Designing a minibinder against a GXWXG domain-containing protein

The target is a GXWXG domain-containing protein from leotiomyceta, possibly just one domain of it.

Target sequence: MSSASEKYLALTQTKGKISPQTASDLFDQLPPIKPSQLLGSWIGGFVNTGHPTGPTLEEIQWVGKEFYSVDDVDPVIVSQDGQRASWGQWGRATLREMVYRGVLSTVMIYDDRPVFDHFRYVDENLVAGIMEGKAVEGGDFHFYLRR

Starting binder sequence: MSRRRRELIFRLADLMWQLFGMAPGNEEEYEEAVAFARRRYKHLSEEELEEKVEYLEELRREIKR

Predicted structure:
């Protein structure tokens, strides 16, 4: 495990507030990830930078994402009545590769909204994410996916 | 369901949408948001729903400043 990967893992376990700059500096050190590496089921979490999307995801009980194929992703899976269920209100998404912050890596593009989730590789069971775009108010949102 | 409870559920659905910087694009999206909020908060009393509305309104104000 690389030094950047170890630091990012530790960041995901930090309970206090973390500056957005600290989160982005660590994200920038992580290597790219290919779309095929994201396929399957992932459990979601977020880095507490104070971004209001975090509390909002908690309110809907977001639990992760489902990557069915490169062209079919359900980005918001929630826990409802004790069961995993599609939330649906943000629609579906598609995976592509894109240069972001100088690195060519996987991006998840929301099919009907100007929102982008950029991914980097941490380890076999942990992926770092940044959600950004014109519809994302309050700055970039730092999240992660684990399995 | 009481009229007040219905109004609070509609408000919560609307607030959830606003917190993500979005607006309903059609009636179906609106109806889905209301249905989700009704299920999500089905066990809350009217007082608890009022508290939830205030919490989400506070969160929205932090975004919109």
């Amino acid at each position: 495990m690389s030094s950047a990967s170890e630091k990012y893992l530790a960041l995901t376990q930090t309970k206090g507030k973390i500056s957005p700059q600290t989160a982005s500096d660590l994200f920038d050190q992580l290597p790219p990830i290919k779309p095929s590496q994201l396929l399957g089921s992932w459990i979601g979490g977020f880095v507490n930078t104070g971004h209001p999307t975090g509390p909002t995801l908690e309110e809907i009980q977001w639990v992760g994402k489902e990557f069915y194929s490169v062209d079919d992703v359900d980005p918001v899976i929630v826990s409802q009545d004790g069961q995993r269920a599609s939330w649906g209100q943000w629609g579906r998404a598609t995976l592509r590769e894109m240069v972001y912050r100088g690195v060519l890596s996987t991006v998840m593009i929301y099919d009907d909204r100007p929102v982008f989730d950029h991914f980097r590789y941490v380890d076999e069971n942990l992926v770092a994410g940044i959600m950004e775009g014109k519809a994302v108010e309050g700055g970039d949102f730092h999240f992660y996916l684990r399995r | 369901m009481s009229r007040r409870r219905r109004e609070l559920i509609f408000r919560l659905a609307d607030l959830m949408w606003q917190l993500f910087g979005m607006a309903p694009g059609n009636e179906e999206e609106y109806e889905e948001a209301v249905a989700f909020a009704r299920r999500r908060y089905k066990h809350l009393s009217e007082e608890e729903l009022e508290e939830k509305v205030e919490y989400l309104e506070e969160l929205r104000r932090e975004i919109k400043r």

All structures and changes in binding described here are computed predictions, and none has been checked by measurement.

Step 1. In the starting binder, Phe20 on helix 1 sits against the target's Thr56, Leu57, Trp87 and Trp90. Ala33 on helix 2 grazes target Gln89, and Leu56 on helix 3 rests on target Glu59. If we make Phe20→Trp/Ala33→Arg/Leu56→Met, do we lose affinity?

Prediction: Yes, affinity falls sharply, and no reliable bound structure emerges. Tryptophan may be too bulky for the space phenylalanine fills, though any of the three changes could be responsible. The starting design remains the baseline.

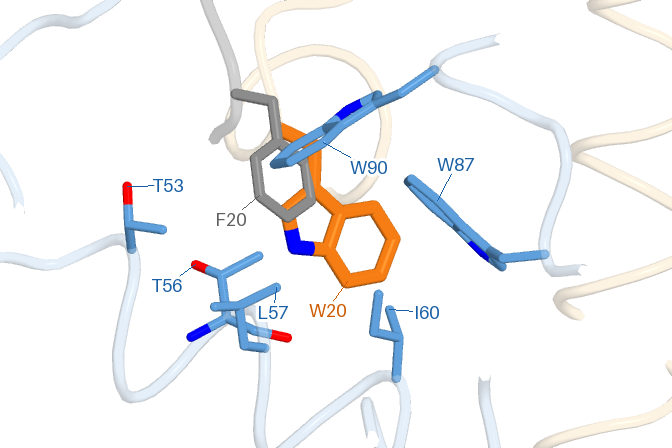
Phe20→Trp laid onto the earlier pose near target Thr56, Leu57, Trp87 and Trp90, with the old side chain gray, the new one orange and target residues blue. Here and below, any dashes link polar atoms that lie close in one sampled model; the description keeps to bonds found in a majority of the models.

Step 2. The binder's Leu19 on helix 1 touches target Thr56, and Met22 in the following loop lies against target Trp90 and Arg113. Does Leu19→Ile/Met22→Ala strengthen or weaken the complex with the target?

Prediction: It does neither, and the baseline stands. Ile19 still meets target Thr56, while Ala22 only brushes target Arg113. The binder's Phe20 leaves target Leu57 but gains a hydrogen bond from its backbone to target Trp90, so gains and losses may cancel.

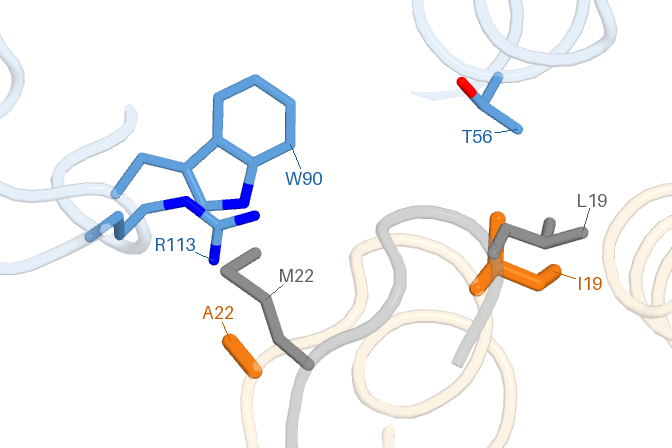
Leu19→Ile/Met22→Ala beside target Thr56, Trp90 and Arg113.

Step 3. Phe20 occupies a largely hydrophobic patch of the target, while Ile63 on binder helix 3 touches target Pro52 and Glu137. Does the Phe20→Asp/Ile63→Phe variant lose affinity for the target?

Prediction: Yes, much affinity is lost, and the binder cannot be placed with confidence. Burying a small, charged side chain where a ring sat is probably costly, although the change at 63 may contribute. Neither is kept.

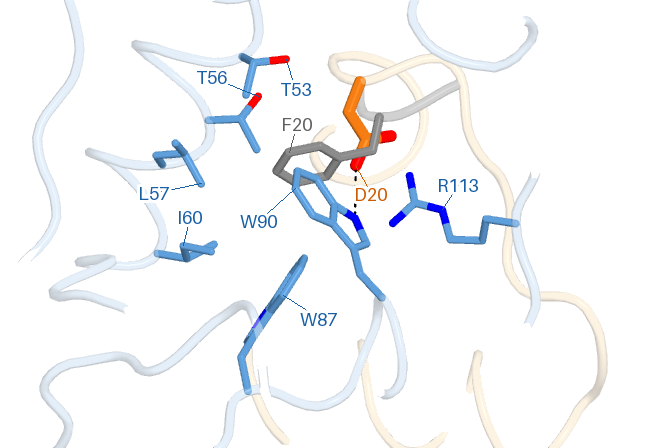
Phe20→Asp among target Thr56, Leu57, Ile60, Trp87 and Trp90.

Step 4. Met16 on binder helix 1 leans on target Glu59 and Ile60. Glu32 on helix 2 just reaches target Gln89, as Lys64 on helix 3 does target Glu137. What's the verdict on Met16→Leu/Glu32→Arg/Lys64→His?

Prediction: Favourable. Binding improves, and this becomes the baseline. His64 hydrogen-bonds to target Glu137, which the binder's Ile63 no longer touches. Leu16 only skims methionine's former partners, and Arg32 makes no lasting contact. The new hydrogen bond may help, but the three effects cannot be separated.

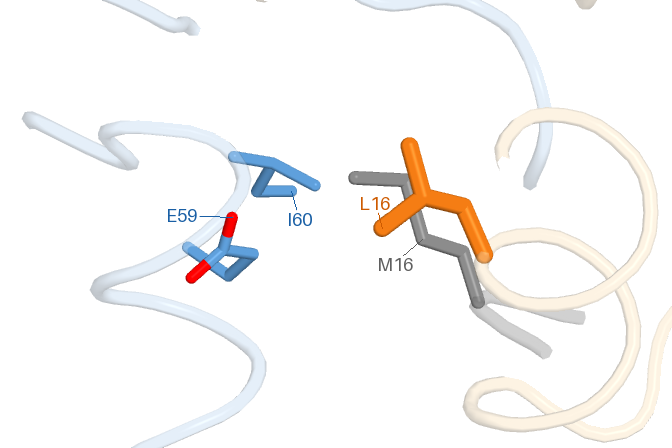
Met16→Leu next to target Glu59 and Ile60.

Step 5. The binder's Phe20 now contacts target Thr56, Leu57, Ile60, Trp87 and Trp90, with its backbone hydrogen-bonded to the last of these. Leu56 still rests on target Glu59. If we make Phe20→Met/Leu56→Tyr, do we lose affinity?

Prediction: Yes, affinity drops steeply, with no dependable binding arrangement, and the pair is discarded. Flexible methionine may be a poor substitute for a flat ring beside two tryptophans, or tyrosine may crowd position 56.

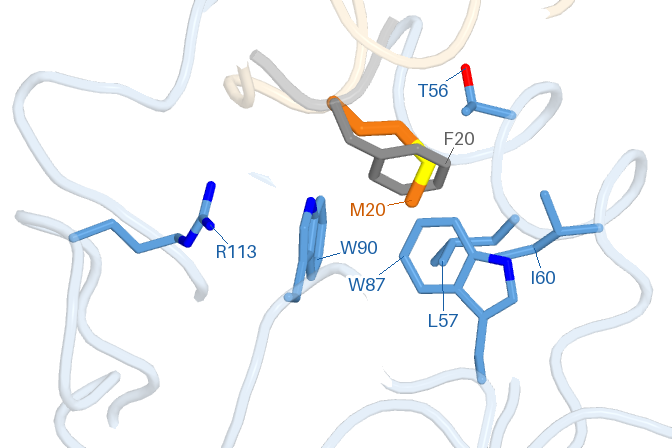
Phe20→Met with target Thr56, Ile60, Trp87 and Trp90.

Step 6. Phe36 on binder helix 2 lies against target Ile60 and Trp87. Does Phe36→Tyr strengthen or weaken the complex?

Prediction: It weakens it, so phenylalanine stays. Tyr36 keeps both contacts and hydrogen-bonds to the backbone of target Ile60, while the binder's Trp17 gains a hydrogen bond to target Gln89. Stripping water from the hydroxyl and fitting it into this spot may cost more than those bonds return.

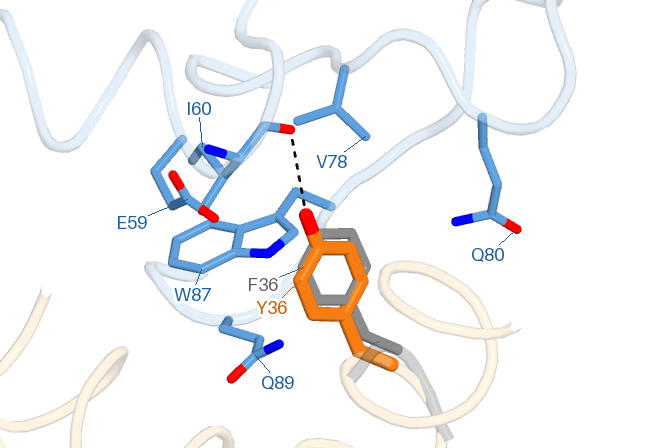
Phe36→Tyr near target Ile60, Val78, Gln80 and Trp87.

Step 7. The binder's Leu16 makes only glancing contact with target Glu59 and Ile60. Does the Leu16→Phe variant lose affinity for the target?

Prediction: Yes, by a wide margin, and leucine is retained. Phe16 presses on both residues, and the binder gains contacts with target Thr53 and Glu137. However, Phe20 loses target Ile60, Leu56 loses target Glu59, and Arg39 loses its hydrogen bond to target Gln80. The larger ring seems to make room for itself at the expense of other contacts.

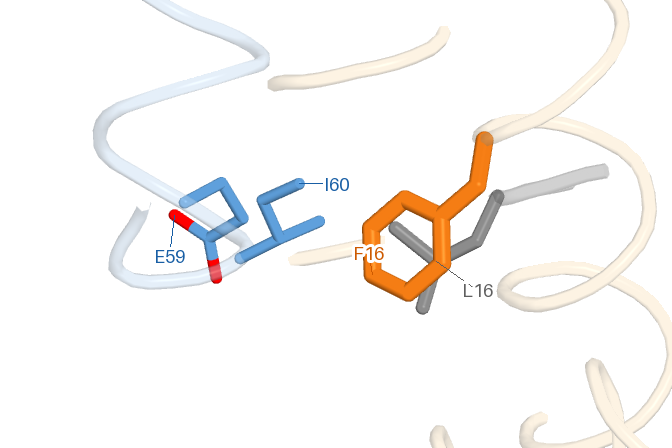
Leu16→Phe beside target Glu59 and Ile60.

Step 8. The binder's Leu19 rests on target Thr56, and Gly21 in the loop scarcely reaches target Arg113. What's the verdict on Leu19→Ile/Gly21→Asp?

Prediction: Very favourable. Binding improves greatly, and both changes enter the baseline. Ile19 keeps target Thr56, and the backbone of Asp21 hydrogen-bonds to target Arg113, which the binder's Met22 releases. A negative charge near arginine plausibly helps. Ile19 was part of a neutral pair in step 2, which points toward Asp21 without isolating it.

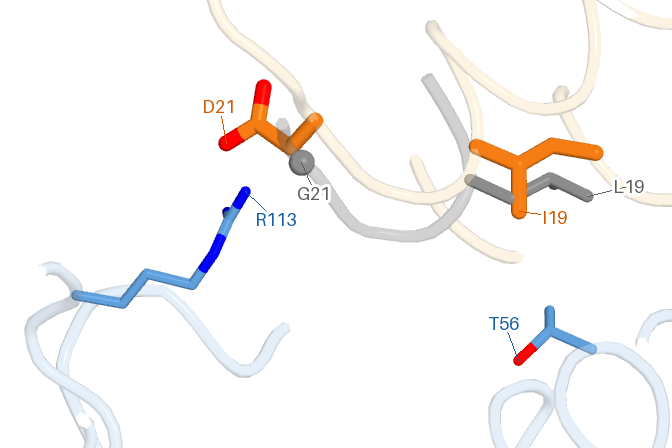
Leu19→Ile/Gly21→Asp with target Thr56 and Arg113.

Step 9. In the binder, Leu16 skims target Glu59 and Ile60, Phe36 meets target Ile60 and Trp87, and Leu59 on helix 3 covers target Pro55 and Thr56. If we make Leu16→Phe/Phe36→Tyr/Leu59→Ser, do we lose affinity?

Prediction: Yes, affinity falls heavily, and the baseline holds. The binder shifts, bringing Phe16 to target Trp87 and Trp90 and Ser59 to target Pro52 and Pro55. Tyr36 and Phe20 lose target Ile60, and Ile19 and Phe20 lose target Thr56. The changes at 16 and 36 were each unfavourable alone, and the new contacts apparently fail to replace the old.

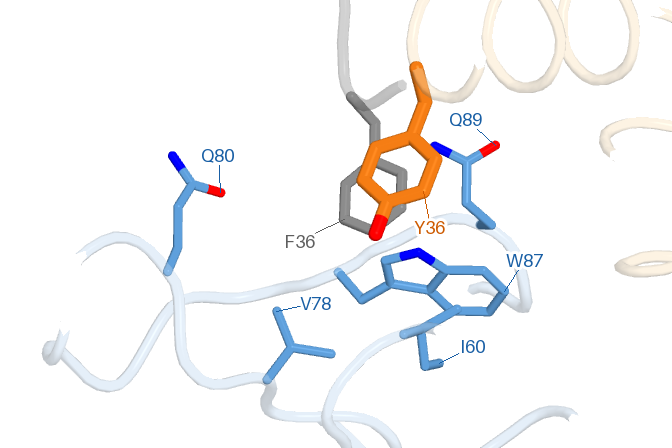
Phe36→Tyr, one of this step's changes, near target Ile60, Gln80 and Trp87.

Step 10. The binder's Leu59 spans target Pro55 and Thr56. Does Leu59→Val strengthen or weaken the complex?

Prediction: It weakens it and is not adopted. Val59 loses target Pro55 and only grazes target Thr56. Valine is hydrophobic too, but probably too short to bridge the gap.

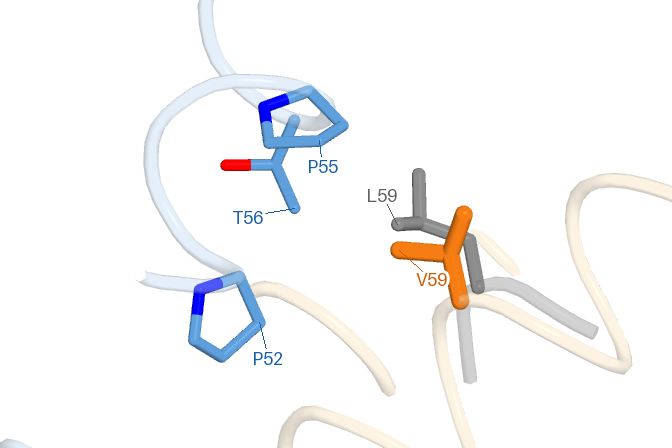
Leu59→Val facing target Pro52, Pro55 and Thr56.

Step 11. The binder's Asp21 bonds through its backbone to target Arg113, and Ile63 now lies on target Pro52 and Thr53. Does the Asp21→Asn/Ile63→Met variant lose affinity for the target?

Prediction: No, affinity is roughly preserved, and the baseline is unchanged. Asn21 loses the hydrogen bond and lightly touches target Arg113 and Ala135, while Met63 meets target Pro52 and Thr56. Either the charge and bond at 21 are dispensable, or methionine makes up for them.

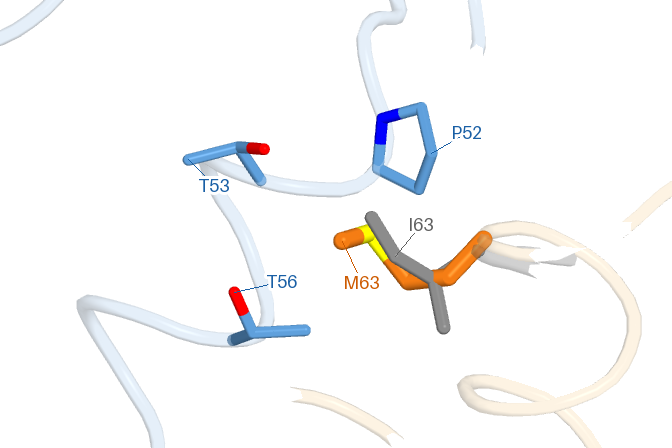
Ile63→Met beside target Pro52, Thr53 and Thr56.

Step 12. On binder helix 3, Glu57 has no consistent partner on the target, and Ile63 touches target Pro52 and Thr53. What's the verdict on Glu57→Lys/Ile63→Val?

Prediction: Favourable. Binding improves, and both are carried forward. Lys57 also lacks a steady partner, and Val63 only brushes target Pro52, Thr56 and Glu137. The contacts do not explain the gain, though added positive charge might suit this acidic site from a distance.

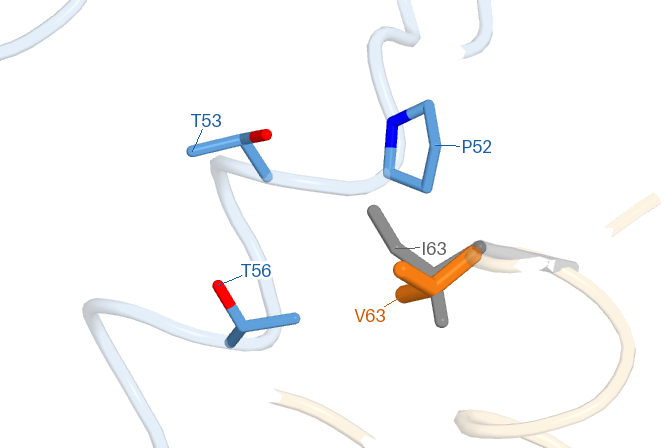
Ile63→Val beside target Pro52, Thr53 and Thr56.

Step 13. The binder's Phe20 nestles among target Thr56, Ile60, Trp87 and Trp90, with its backbone hydrogen bond intact. If we make Phe20→Arg, do we lose affinity?

Prediction: Yes, severely, and no convincing complex forms, so Phe20 stays. This time the loss belongs to position 20 alone. Charge probably suits this hydrophobic patch poorly, and the tryptophan, aspartate and methionine variants are consistent with a need for phenylalanine's shape as well.

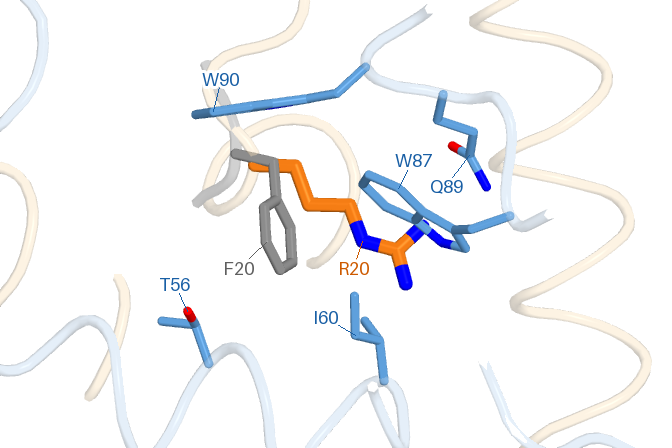
Phe20→Arg laid onto the earlier pose, among target Thr56, Ile60, Trp87 and Trp90.

Step 14. Tyr41 on binder helix 2 lies against target Glu59 and hydrogen-bonds to it. Does Tyr41→Lys strengthen or weaken the complex?

Prediction: It weakens it greatly, leaving the binder's placement uncertain, and the change is dropped. Lysine could in principle pair with glutamate, but the rigid ring probably both positions the hydroxyl and supplies a packing surface that lysine lacks.

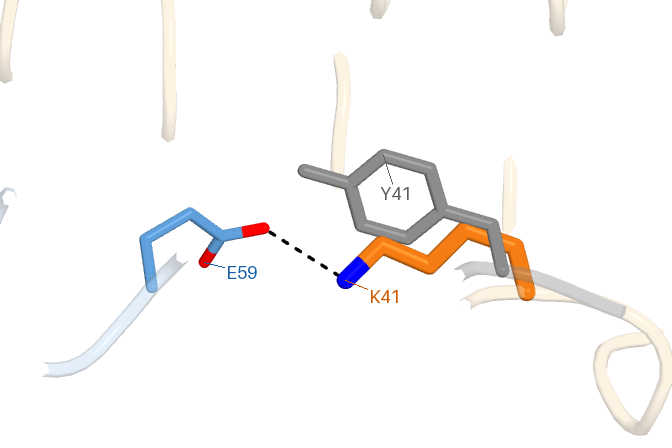
Tyr41→Lys opposite target Glu59.

Step 15. Met22 in the binder's loop now rests on target Gln89. Does the Met22→Ala variant lose affinity for the target?

Prediction: No, it gains affinity and becomes the baseline. Ala22 keeps the same contact, perhaps with less cost from immobilising a flexible side chain. The same change was part of a neutral pair in step 2, when methionine still touched target Trp90 and Arg113 and may have had more to offer.

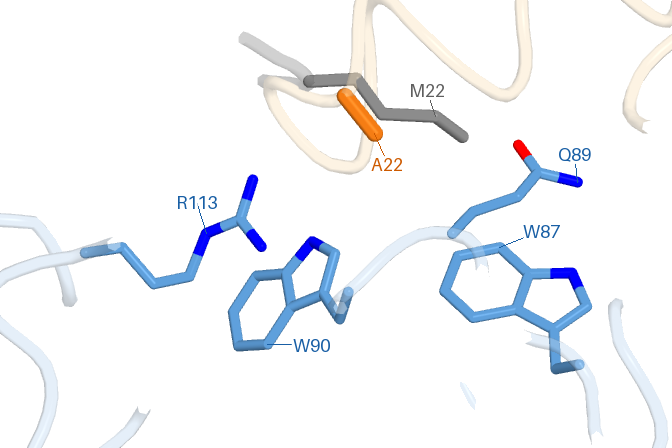
Met22→Ala near target Trp87, Gln89, Trp90 and Arg113.

Step 16. The binder's Ala22 touches target Gln89, while Arg40 on helix 2 hydrogen-bonds to the backbone of target Glu59 and lies along target Gln61. What's the verdict on Ala22→Lys/Arg40→Ala?

Prediction: Unfavourable, with weaker binding, and neither is kept. Lys22 forms a salt bridge with target Glu137, but Ala40 merely grazes target Gln80. The new bridge probably cannot repay the loss of arginine's contacts, though a long side chain at 22 may itself be a burden.

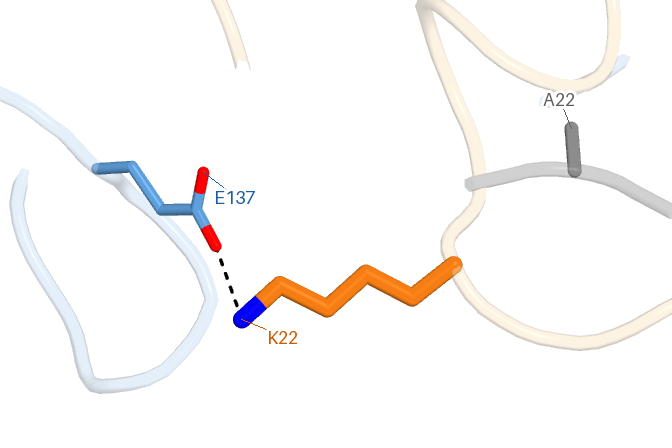
Ala22→Lys beside target Glu137, with the old binder laid onto the new pose.

Step 17. The binder's Phe36 still sits against target Ile60 and Trp87. If we make Phe36→His, do we lose affinity?

Prediction: Yes, affinity falls, and the baseline stands. His36 touches the same two residues, so the difference likely lies in its smaller, more polar ring. As with tyrosine, added polarity seems unwelcome here.

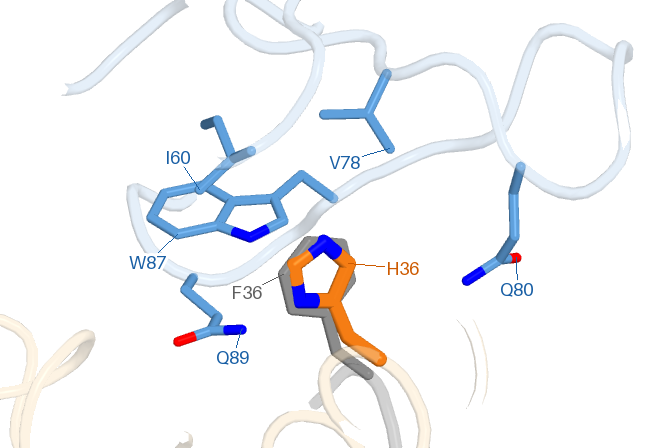
Phe36→His near target Ile60, Val78, Gln80 and Trp87.

The best design overall comes from step 15 and is predicted to bind far better than the start, with a confidently modelled interface. It carries Met16→Leu/Leu19→Ile/Gly21→Asp/Met22→Ala/Glu32→Arg/Glu57→Lys/Ile63→Val/Lys64→His.

Final binder sequence: MSRRRRELIFRLADLLWQIFDAAPGNEEEYERAVAFARRRYKHLSEEELEEKVEYLKELRREVHR

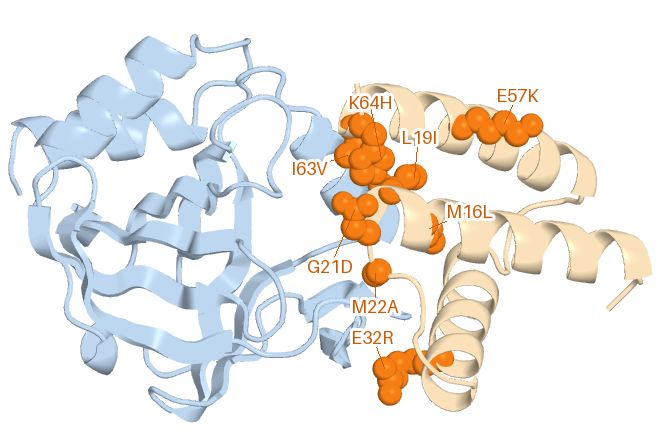
The whole final complex, with the target pale blue, the binder pale orange and side chains that differ from the start as orange spheres.

What does this target want from a binder? The predictions favour nonpolar phenylalanine rings at binder positions 20 and 36, both against target Ile60 and Trp87, with Phe20 also reaching target Thr56 and Trp90. Beside them, they favour aliphatic side chains: Ile19 on target Thr56, a leucine at 59 long enough to reach target Pro55, and leucine over a bulky ring at 16. The loop does best with Asp21 near target Arg113 and a small Ala22, although asparagine at 21 is tolerated alongside Met63.

Around this core, the best model surrounds target Glu59 with the binder's Arg40, Tyr41, Leu56 and a salt-bridging Lys52. Arg39 hydrogen-bonds to target Gln80, and Lys42 pairs with target Asp81, though binder positions 39, 42 and 52 are never varied. The predictions argue against replacing Phe20 or Tyr41, adding polarity at 36, enlarging 16, shortening 59 and probably trimming Arg40. They favour an extra hydrogen bond or salt bridge only when the existing fit is preserved and the hydrophobic core stays nonpolar.